User: What is the target, and where does the binder sit on it?

Advisor: The target is a flowering-plant (Mesangiospermae) protein containing the N-terminal domain of the ATP synthase F1 delta/epsilon subunit. The site spans strands, helices and loops, with hydrophobic patches bordered by polar and acidic side chains.

User: Here is the target sequence: MQILLVDMVIVPATTGQMGVLPGHVATIAELKPGVLSVHEGNDVTKYFVSSGFAFIHGNSVADIVAVEAVPVDRIDVNLVQKGLQDFTQKLNSASTDLEKAEAQIGVDVHSALNSALTG

And here is the starting design, an 83-residue minibinder: SNASYDENGNVTPERFYNAELATVEIKQIVAKGKLLKEYSDKEIEQIARNLAKKYGLMEKSLLAVLDTPLYLKQAEEEAAAAQ

This is the structural model for those sequences.
């Protein structure tokens, strides 16, 4: 996903939310699941992105490389809430390290989605 | 089946869960490649196809994420040389 930076983009970097303005120095940020916000005048467009990378170029262009990236308003909020409940139960009943790790990923993803959709 | 969309055409959260599972495998594959030397372009493409099939994700997106750790290593080396 390529973004022309007009006013600002806010990316969910693993180090915390990172604001990127036009003319930002070239950089690469690792992303965690969360909201990416594109600000253009009074308009804010929100995407939910998976883990990936943001390539900030010195020519005021940002390339977002993520396995999944969709507008937040296209996401089924009811399935997010159900998934959070289901993965929380799965984590509580997990017995092997693999089951715990996969259930924890499910909780973390659905928690981030829930925050994006209800916040 | 892969439930990428619900009955109303909205995106399901399962896509993001599967994306994160694929990301864990990608990190393991990249780490193994550093131990065994770097993978060839053809091997990276096959890995992306296998992950796309396994998780019901887009091969192109997985390929881009797979290539990124190698790109980051190259960018770090160039930055260090330039100081």
């Amino acid at each position: 996903m390529q973004i022309l930076l007009v006013d600002m983009v806010i990316v969910p970097a693993t180090t915390g939310q990172m604001g990127v303005l036009p003319g930002h120095v070239a950089t690469i940020a690792e992303l965690k699941p969360g909201v990416l916000s594109v600000h253009e005048g009074n308009d804010v467009t929100k995407y939910f992105v998976s883990s990936g990378f943001a390539f900030i170029h010195g020519n005021s262009v940002a390339d977002i490389v993520a396995v999944e990236a969709v507008p937040v308003d296209r996401i089924d909020v009811n399935l997010v809430q159900k998934g959070l409940q289901d993965f929380t139960q799965k984590l509580n009943s997990a017995s092997t390290d693999l089951e715990k790790a996969e259930a924890q990923i499910g909780v973390d993803v659905h928690s981030a989605l829930n925050s994006a959709l209800t916040g | 089946s892969n439930a990428s969309y619900d009955e109303n055409g909205n995106v399901t959260p399962e896509r993001f869960y599967n994306a994160e599972l694929a990301t864990v495998e990608i990190k393991q594959i990249v780490a193994k490649g550093k131990l065994l030397k770097e993978y060839s372009d053809k091997e990276i493409e096959q890995i992306a196809r296998n992950l796309a099939k396994k998780y019901g994700l887009m091969e192109k997106s997985l390929l881009a994420v797979l290539d990124t750790p190698l790109y980051l290593k190259q960018a770090e080396e160039e930055a260090a040389a330039a100081q």

How are its variants judged?

Advisor: All structures and changes in binding come from computational prediction, with no laboratory measurement. Each variant is built on the current lead, meaning the best design so far, and compared with it.

User: What does L72K do?

Advisor: Leu72, in the binder's third helix, rests against target Ile28. Lysine is predicted to be tolerated, with no advantage, so the starting design remains the current lead. Lys72 touches target Ile28 and Phe55, and its long carbon chain probably stands in for leucine.

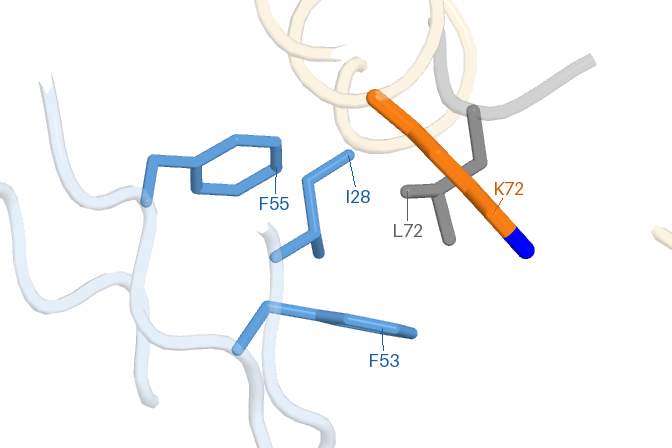
L72K beside target Ile28, Phe53 and Phe55, with the old side chain gray, the new one orange and target residues blue. Dashes in these pictures mark polar contacts in a single prediction; the text goes by what most predictions agree on, which may be fewer bonds.

User: What about A19R?

Advisor: Ala19, in the binder's first helix, lies against target Val67 and Glu68. The substitution brings a large predicted loss. Arginine keeps both neighbors and adds a salt bridge to Glu68, but contacts shift elsewhere, with binder Leu57 and Ser61 losing their hold on that same loop. The likely problem is too much bulk in a tight space.

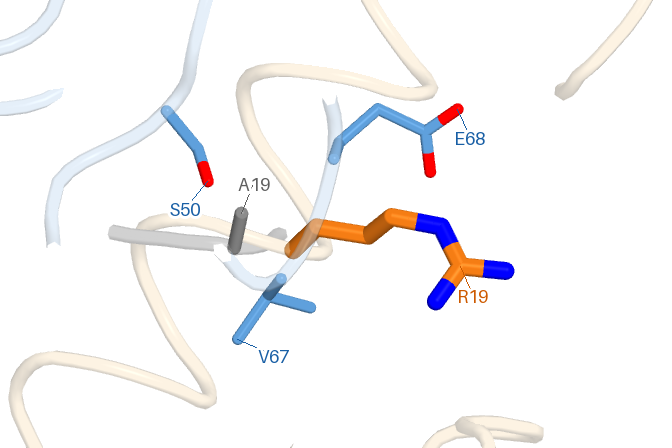
A19R with target Ser50, Val67 and Glu68.

User: How does E20F fare?

Advisor: Binder Glu20, in the first helix, touches target Pro33, Ile105 and Val109 and hydrogen-bonds to the backbone and side chain of target Ser51. The predicted effect is strongly negative. Phenylalanine retains the hydrophobic neighbors but loses Ser51 entirely, which suggests that this serine needs a polar partner.

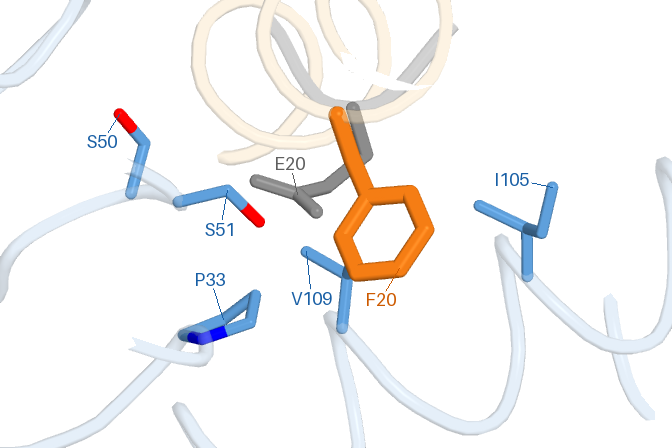
E20F among target Pro33, Ser51, Ile105 and Val109.

User: And N10E?

Advisor: Asn10, in the loop before the binder's first helix, contacts target Arg74 and Asp76. The predicted effect is neutral, and asparagine stays. Glutamate loses Arg74 and sits near the like-charged Asp76. Water around the loop may soften the repulsion.

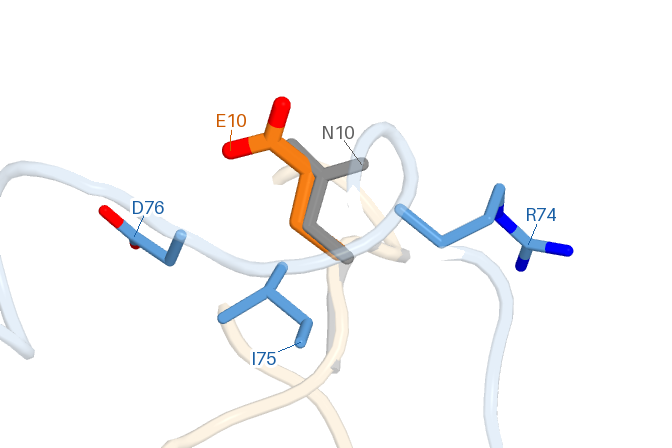
N10E near target Arg74, Ile75 and Asp76.

User: What happens with F16I?

Advisor: Phe16 projects from the binder's first helix into a largely hydrophobic pocket of target Phe48, Val49, Ser50, Glu68, Val70, Ile75 and Leu113. Isoleucine gives a predicted gain, and this variant becomes the current lead. Ile16 keeps target Phe48, Ile75 and Leu113 and adds Val109, while binder Pro13 also reaches Leu113. Although it has fewer neighbors, the smaller, branched side chain may let the helix settle more comfortably.

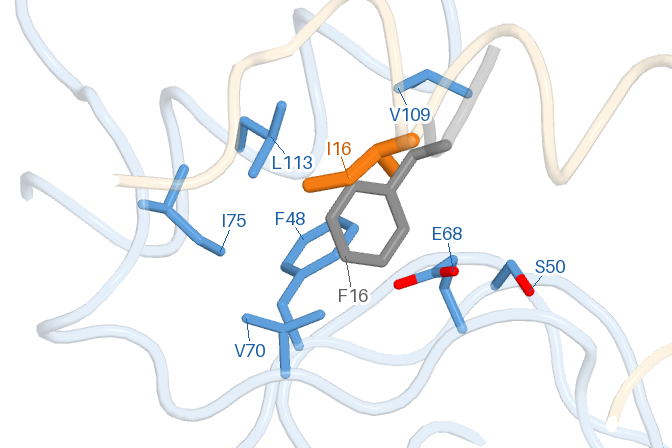
F16I amid target Phe48, Val70, Ile75, Val109 and Leu113.

User: What does P13N change?

Advisor: Pro13 begins the binder's first helix and touches target Leu79, Val80, His110 and Leu113. Asparagine is predicted to be damaging. It keeps Leu79 and hydrogen-bonds to His110, but gives up Val80 and Leu113, and the preceding binder loop loses contacts with target Ile75 and Asp76. Proline probably supplies both a nonpolar surface and rigidity that positions the loop.

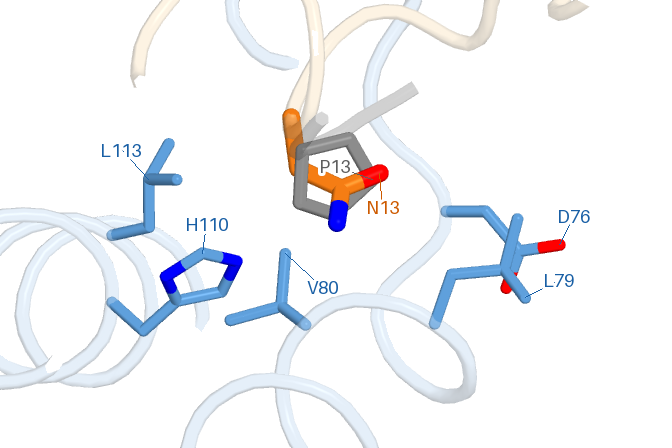
P13N with target Leu79, Val80, His110 and Leu113.

User: How about L72M?

Advisor: In the current lead, binder Leu72 meets target Ile28, Phe53 and Phe55. The predicted effect is positive, so L72M is carried forward with F16I. Methionine touches the same residues, so the contacts alone do not explain the gain. Its flexible, uncharged side chain may fit the aromatic rings better than leucine or lysine does.

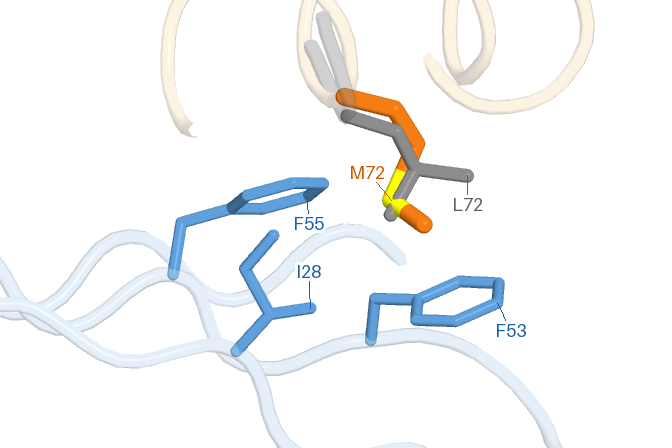
L72M against target Ile28, Phe53 and Phe55.

User: What comes of L62F?

Advisor: Leu62, in the binder's third helix, leans on target Val67. Phenylalanine is predicted to be severely damaging. It still touches Val67, and binder Thr68 gains contact with target Phe55, so no lost contact accounts for the result. One possibility is that the ring crowds the binder's own helices.

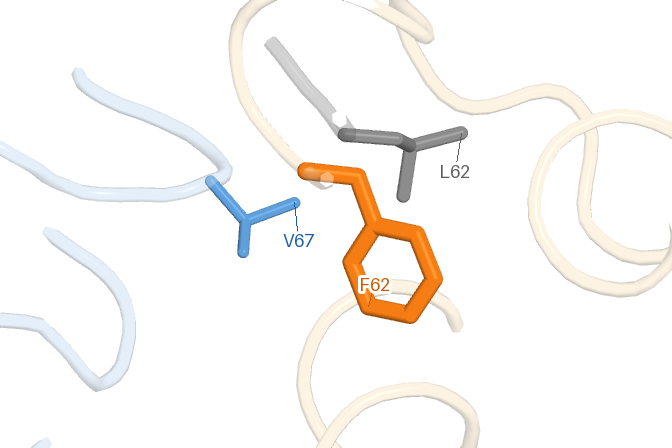
L62F next to target Val67.

User: And P69V?

Advisor: Pro69 lies within the binder's third helix and makes no consistent contact with the target. Valine is predicted to be advantageous and joins F16I and L72M in the current lead. Val69 reaches target Phe53, while target Phe55 now meets binder Thr68 in place of Tyr71 and Met72. The gain could come from the new hydrophobic contact, from restoring a helical backbone hydrogen bond that proline cannot donate, or from both.

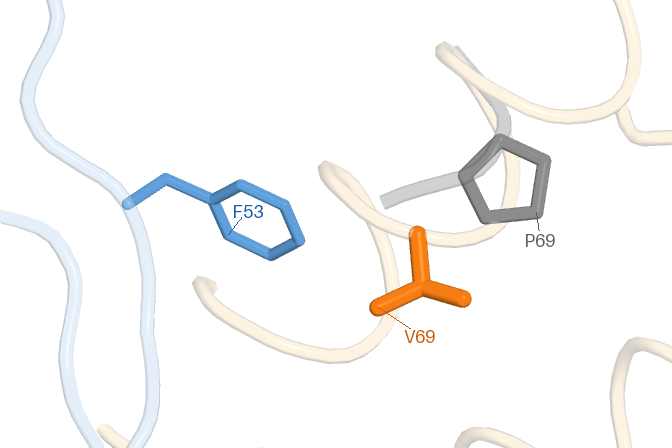
P69V near target Phe53, with the old binder laid onto the new pose.

User: What does E20R do?

Advisor: Binder Glu20 still hydrogen-bonds to target Ser51 and lies against Pro33, Ile105 and Val109. Reversing the charge is predicted to be tolerated, and the current lead is unchanged. Arginine keeps all these neighbors and a hydrogen bond to the serine side chain. Taken with E20F, this suggests that hydrogen bonding matters more here than the sign of the charge.

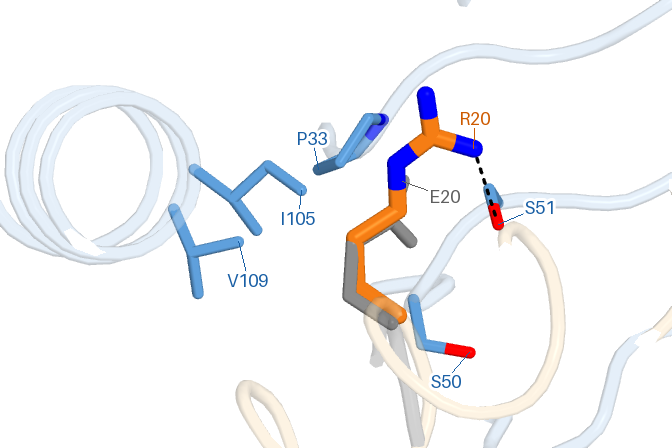
E20R with target Pro33, Ser51, Ile105 and Val109.

User: How does L57F compare?

Advisor: Leu57, in a binder loop, now only grazes target Val67 and Glu68. There is no clear predicted gain or loss, so leucine stays. Phenylalanine settles against Val67, but binder Ser61 loses that contact and binder Ala19 loses target Glu68. These changes may cancel out.

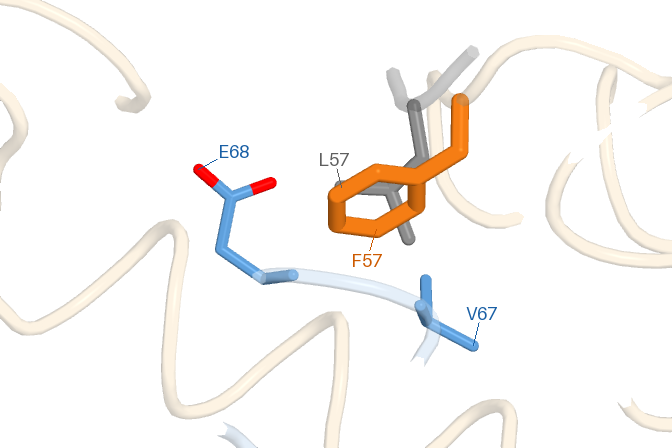
L57F beside target Val67 and Glu68.

User: What about Y17F?

Advisor: Tyr17, in the binder's first helix, covers target Phe87, Ile105 and Gly106 and hydrogen-bonds to the backbone of target Glu102. The predicted effect is neutral, and the substitution is not kept. Phenylalanine loses the hydrogen bond while preserving the other contacts, so the ring appears to do most of the work.

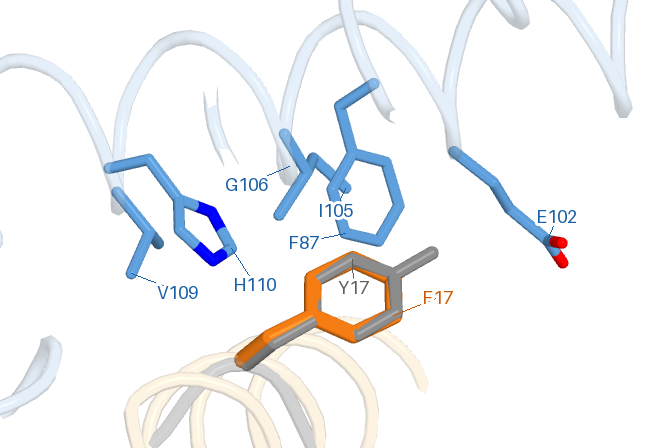
Y17F among target Phe87, Glu102, Ile105 and Gly106.

User: What happens with R15S?

Advisor: Arg15, in the binder's first helix, lies along target Glu68 and forms a salt bridge with it. Serine produces a predicted loss. It hydrogen-bonds to Glu68 but cannot pair with its charge, and binder Val11 loses a backbone hydrogen bond to target Arg74. A short, neutral side chain seems a poor substitute for the salt bridge.

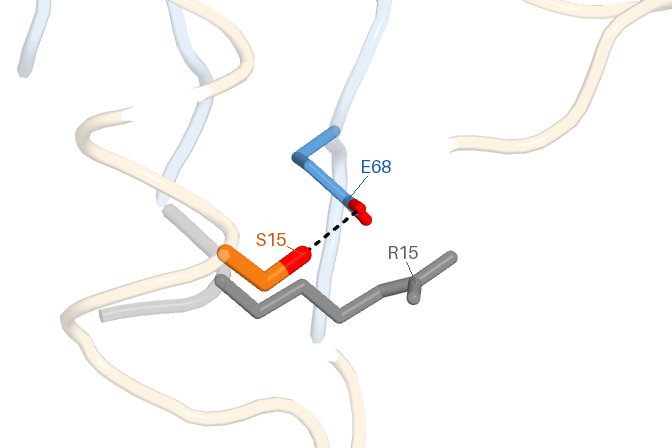
R15S facing target Glu68.

User: And R15P at the same position?

Advisor: This again replaces the binder arginine paired with target Glu68, and the predicted effect is negative. Proline touches Glu68 without a salt bridge, while binder Val11, Pro13 and Ile16 each lose a hydrophobic contact. Proline may alter the local backbone, but the missing charge pair is the simplest explanation for both variants.

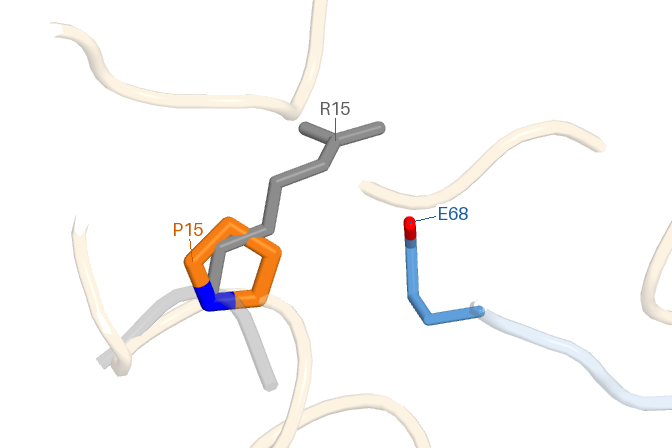
R15P beside target Glu68.

User: How does A19E fare?

Advisor: Binder Ala19 still sits against target Val67 and Glu68. Glutamate is predicted to be damaging. It keeps both contacts but places a negative charge near Glu68, and binder Arg15 no longer lies as closely against that residue. Repulsion may contribute, but since arginine also brings a loss here, the position probably needs a small side chain.

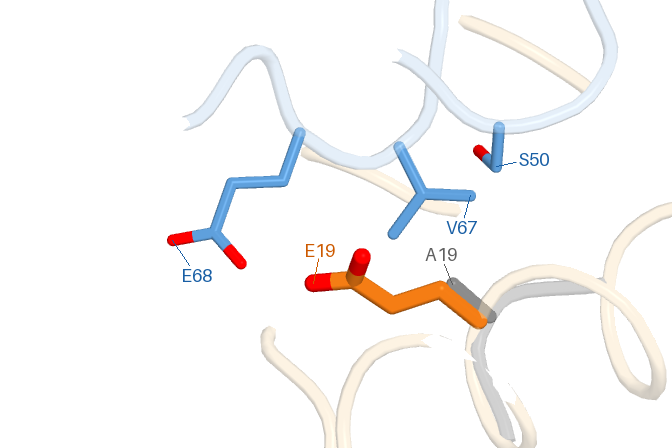
A19E with target Ser50, Val67 and Glu68.

User: What does V11K change?

Advisor: Val11, in the loop before the binder's first helix, touches target Val70 and makes backbone hydrogen bonds with target Arg74 and Asp76. Lysine is predicted to be tolerated, though it does not displace the current lead. It keeps Val70 and forms a salt bridge with target Glu68, while the backbone bonds disappear. The new charge pair may offset the looser loop.

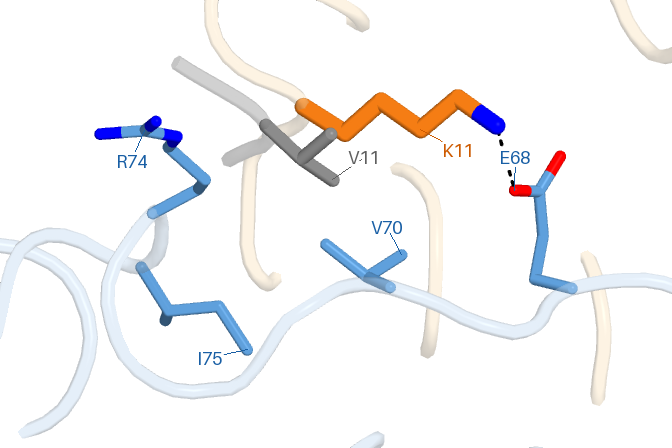
V11K near target Glu68, Val70, Arg74 and Ile75.

User: How about N10K?

Advisor: Binder Asn10 contacts target Arg74 and Asp76. Predicted binding is essentially unchanged, so asparagine remains. Lysine keeps both neighbors and adds target Ile75, without a salt bridge. With either charge accepted, this position appears permissive.

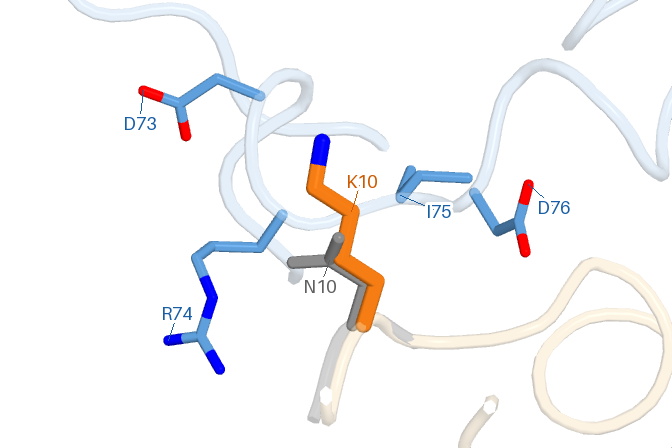
N10K alongside target Asp73, Arg74, Ile75 and Asp76.

User: And A80E?

Advisor: Ala80, toward the end of the binder's third helix, has no lasting contact with the target. The predicted effect is neutral, and alanine stays. Glutamate makes no lasting contact either, presumably because it lies too far from the interface.

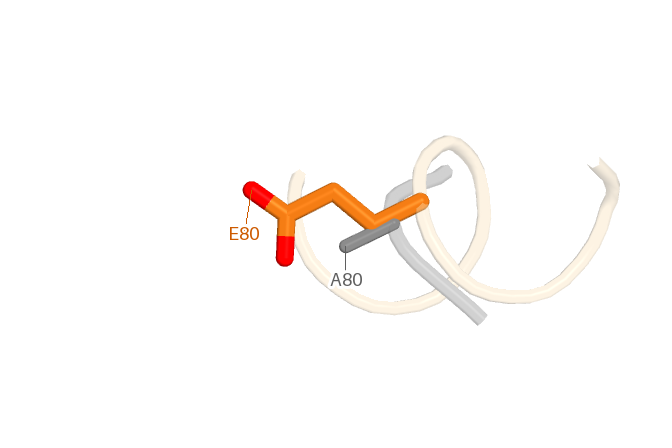
A80E, with no target residue close enough to be drawn.

User: Which design is best overall?

Advisor: The F16I/P69V/L72M variant, which shows a large predicted gain over the starting design and has a confidently modelled interface.

Its sequence is: SNASYDENGNVTPERIYNAELATVEIKQIVAKGKLLKEYSDKEIEQIARNLAKKYGLMEKSLLAVLDTVLYMKQAEEEAAAAQ

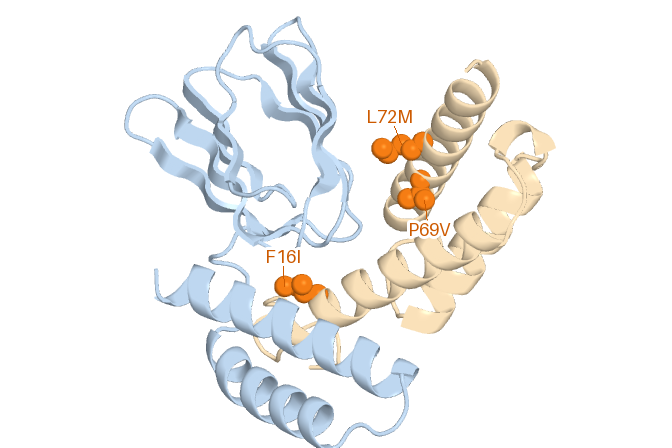
The whole final complex, with the target pale blue, the binder pale orange and the F16I/P69V/L72M side chains as orange spheres.

User: So what does this target want from a binder?

Advisor: The predictions favor well-fitted hydrophobic side chains on two binder helices. On the first, that means proline at 13, isoleucine over phenylalanine at 16 in the pocket around target Phe48 and Leu113, and an aromatic ring at 17, whose hydroxyl is optional. On the third, they favor leucine at 62 against target Val67, with valine at 69 and methionine at 72 over target Phe53.

They also favor two polar features: binder Arg15 paired with target Glu68, and a long side chain at binder position 20, of either charge, that hydrogen-bonds to target Ser51. Binder position 19 does best as a small alanine, while 10, 11, 57 and 80 accept the substitutions tried.

The changes to avoid, by these predictions, are larger charged residues at binder position 19, phenylalanine at 20 or 62, and trading Pro13 or Arg15 for a short polar residue, even when it forms a new hydrogen bond.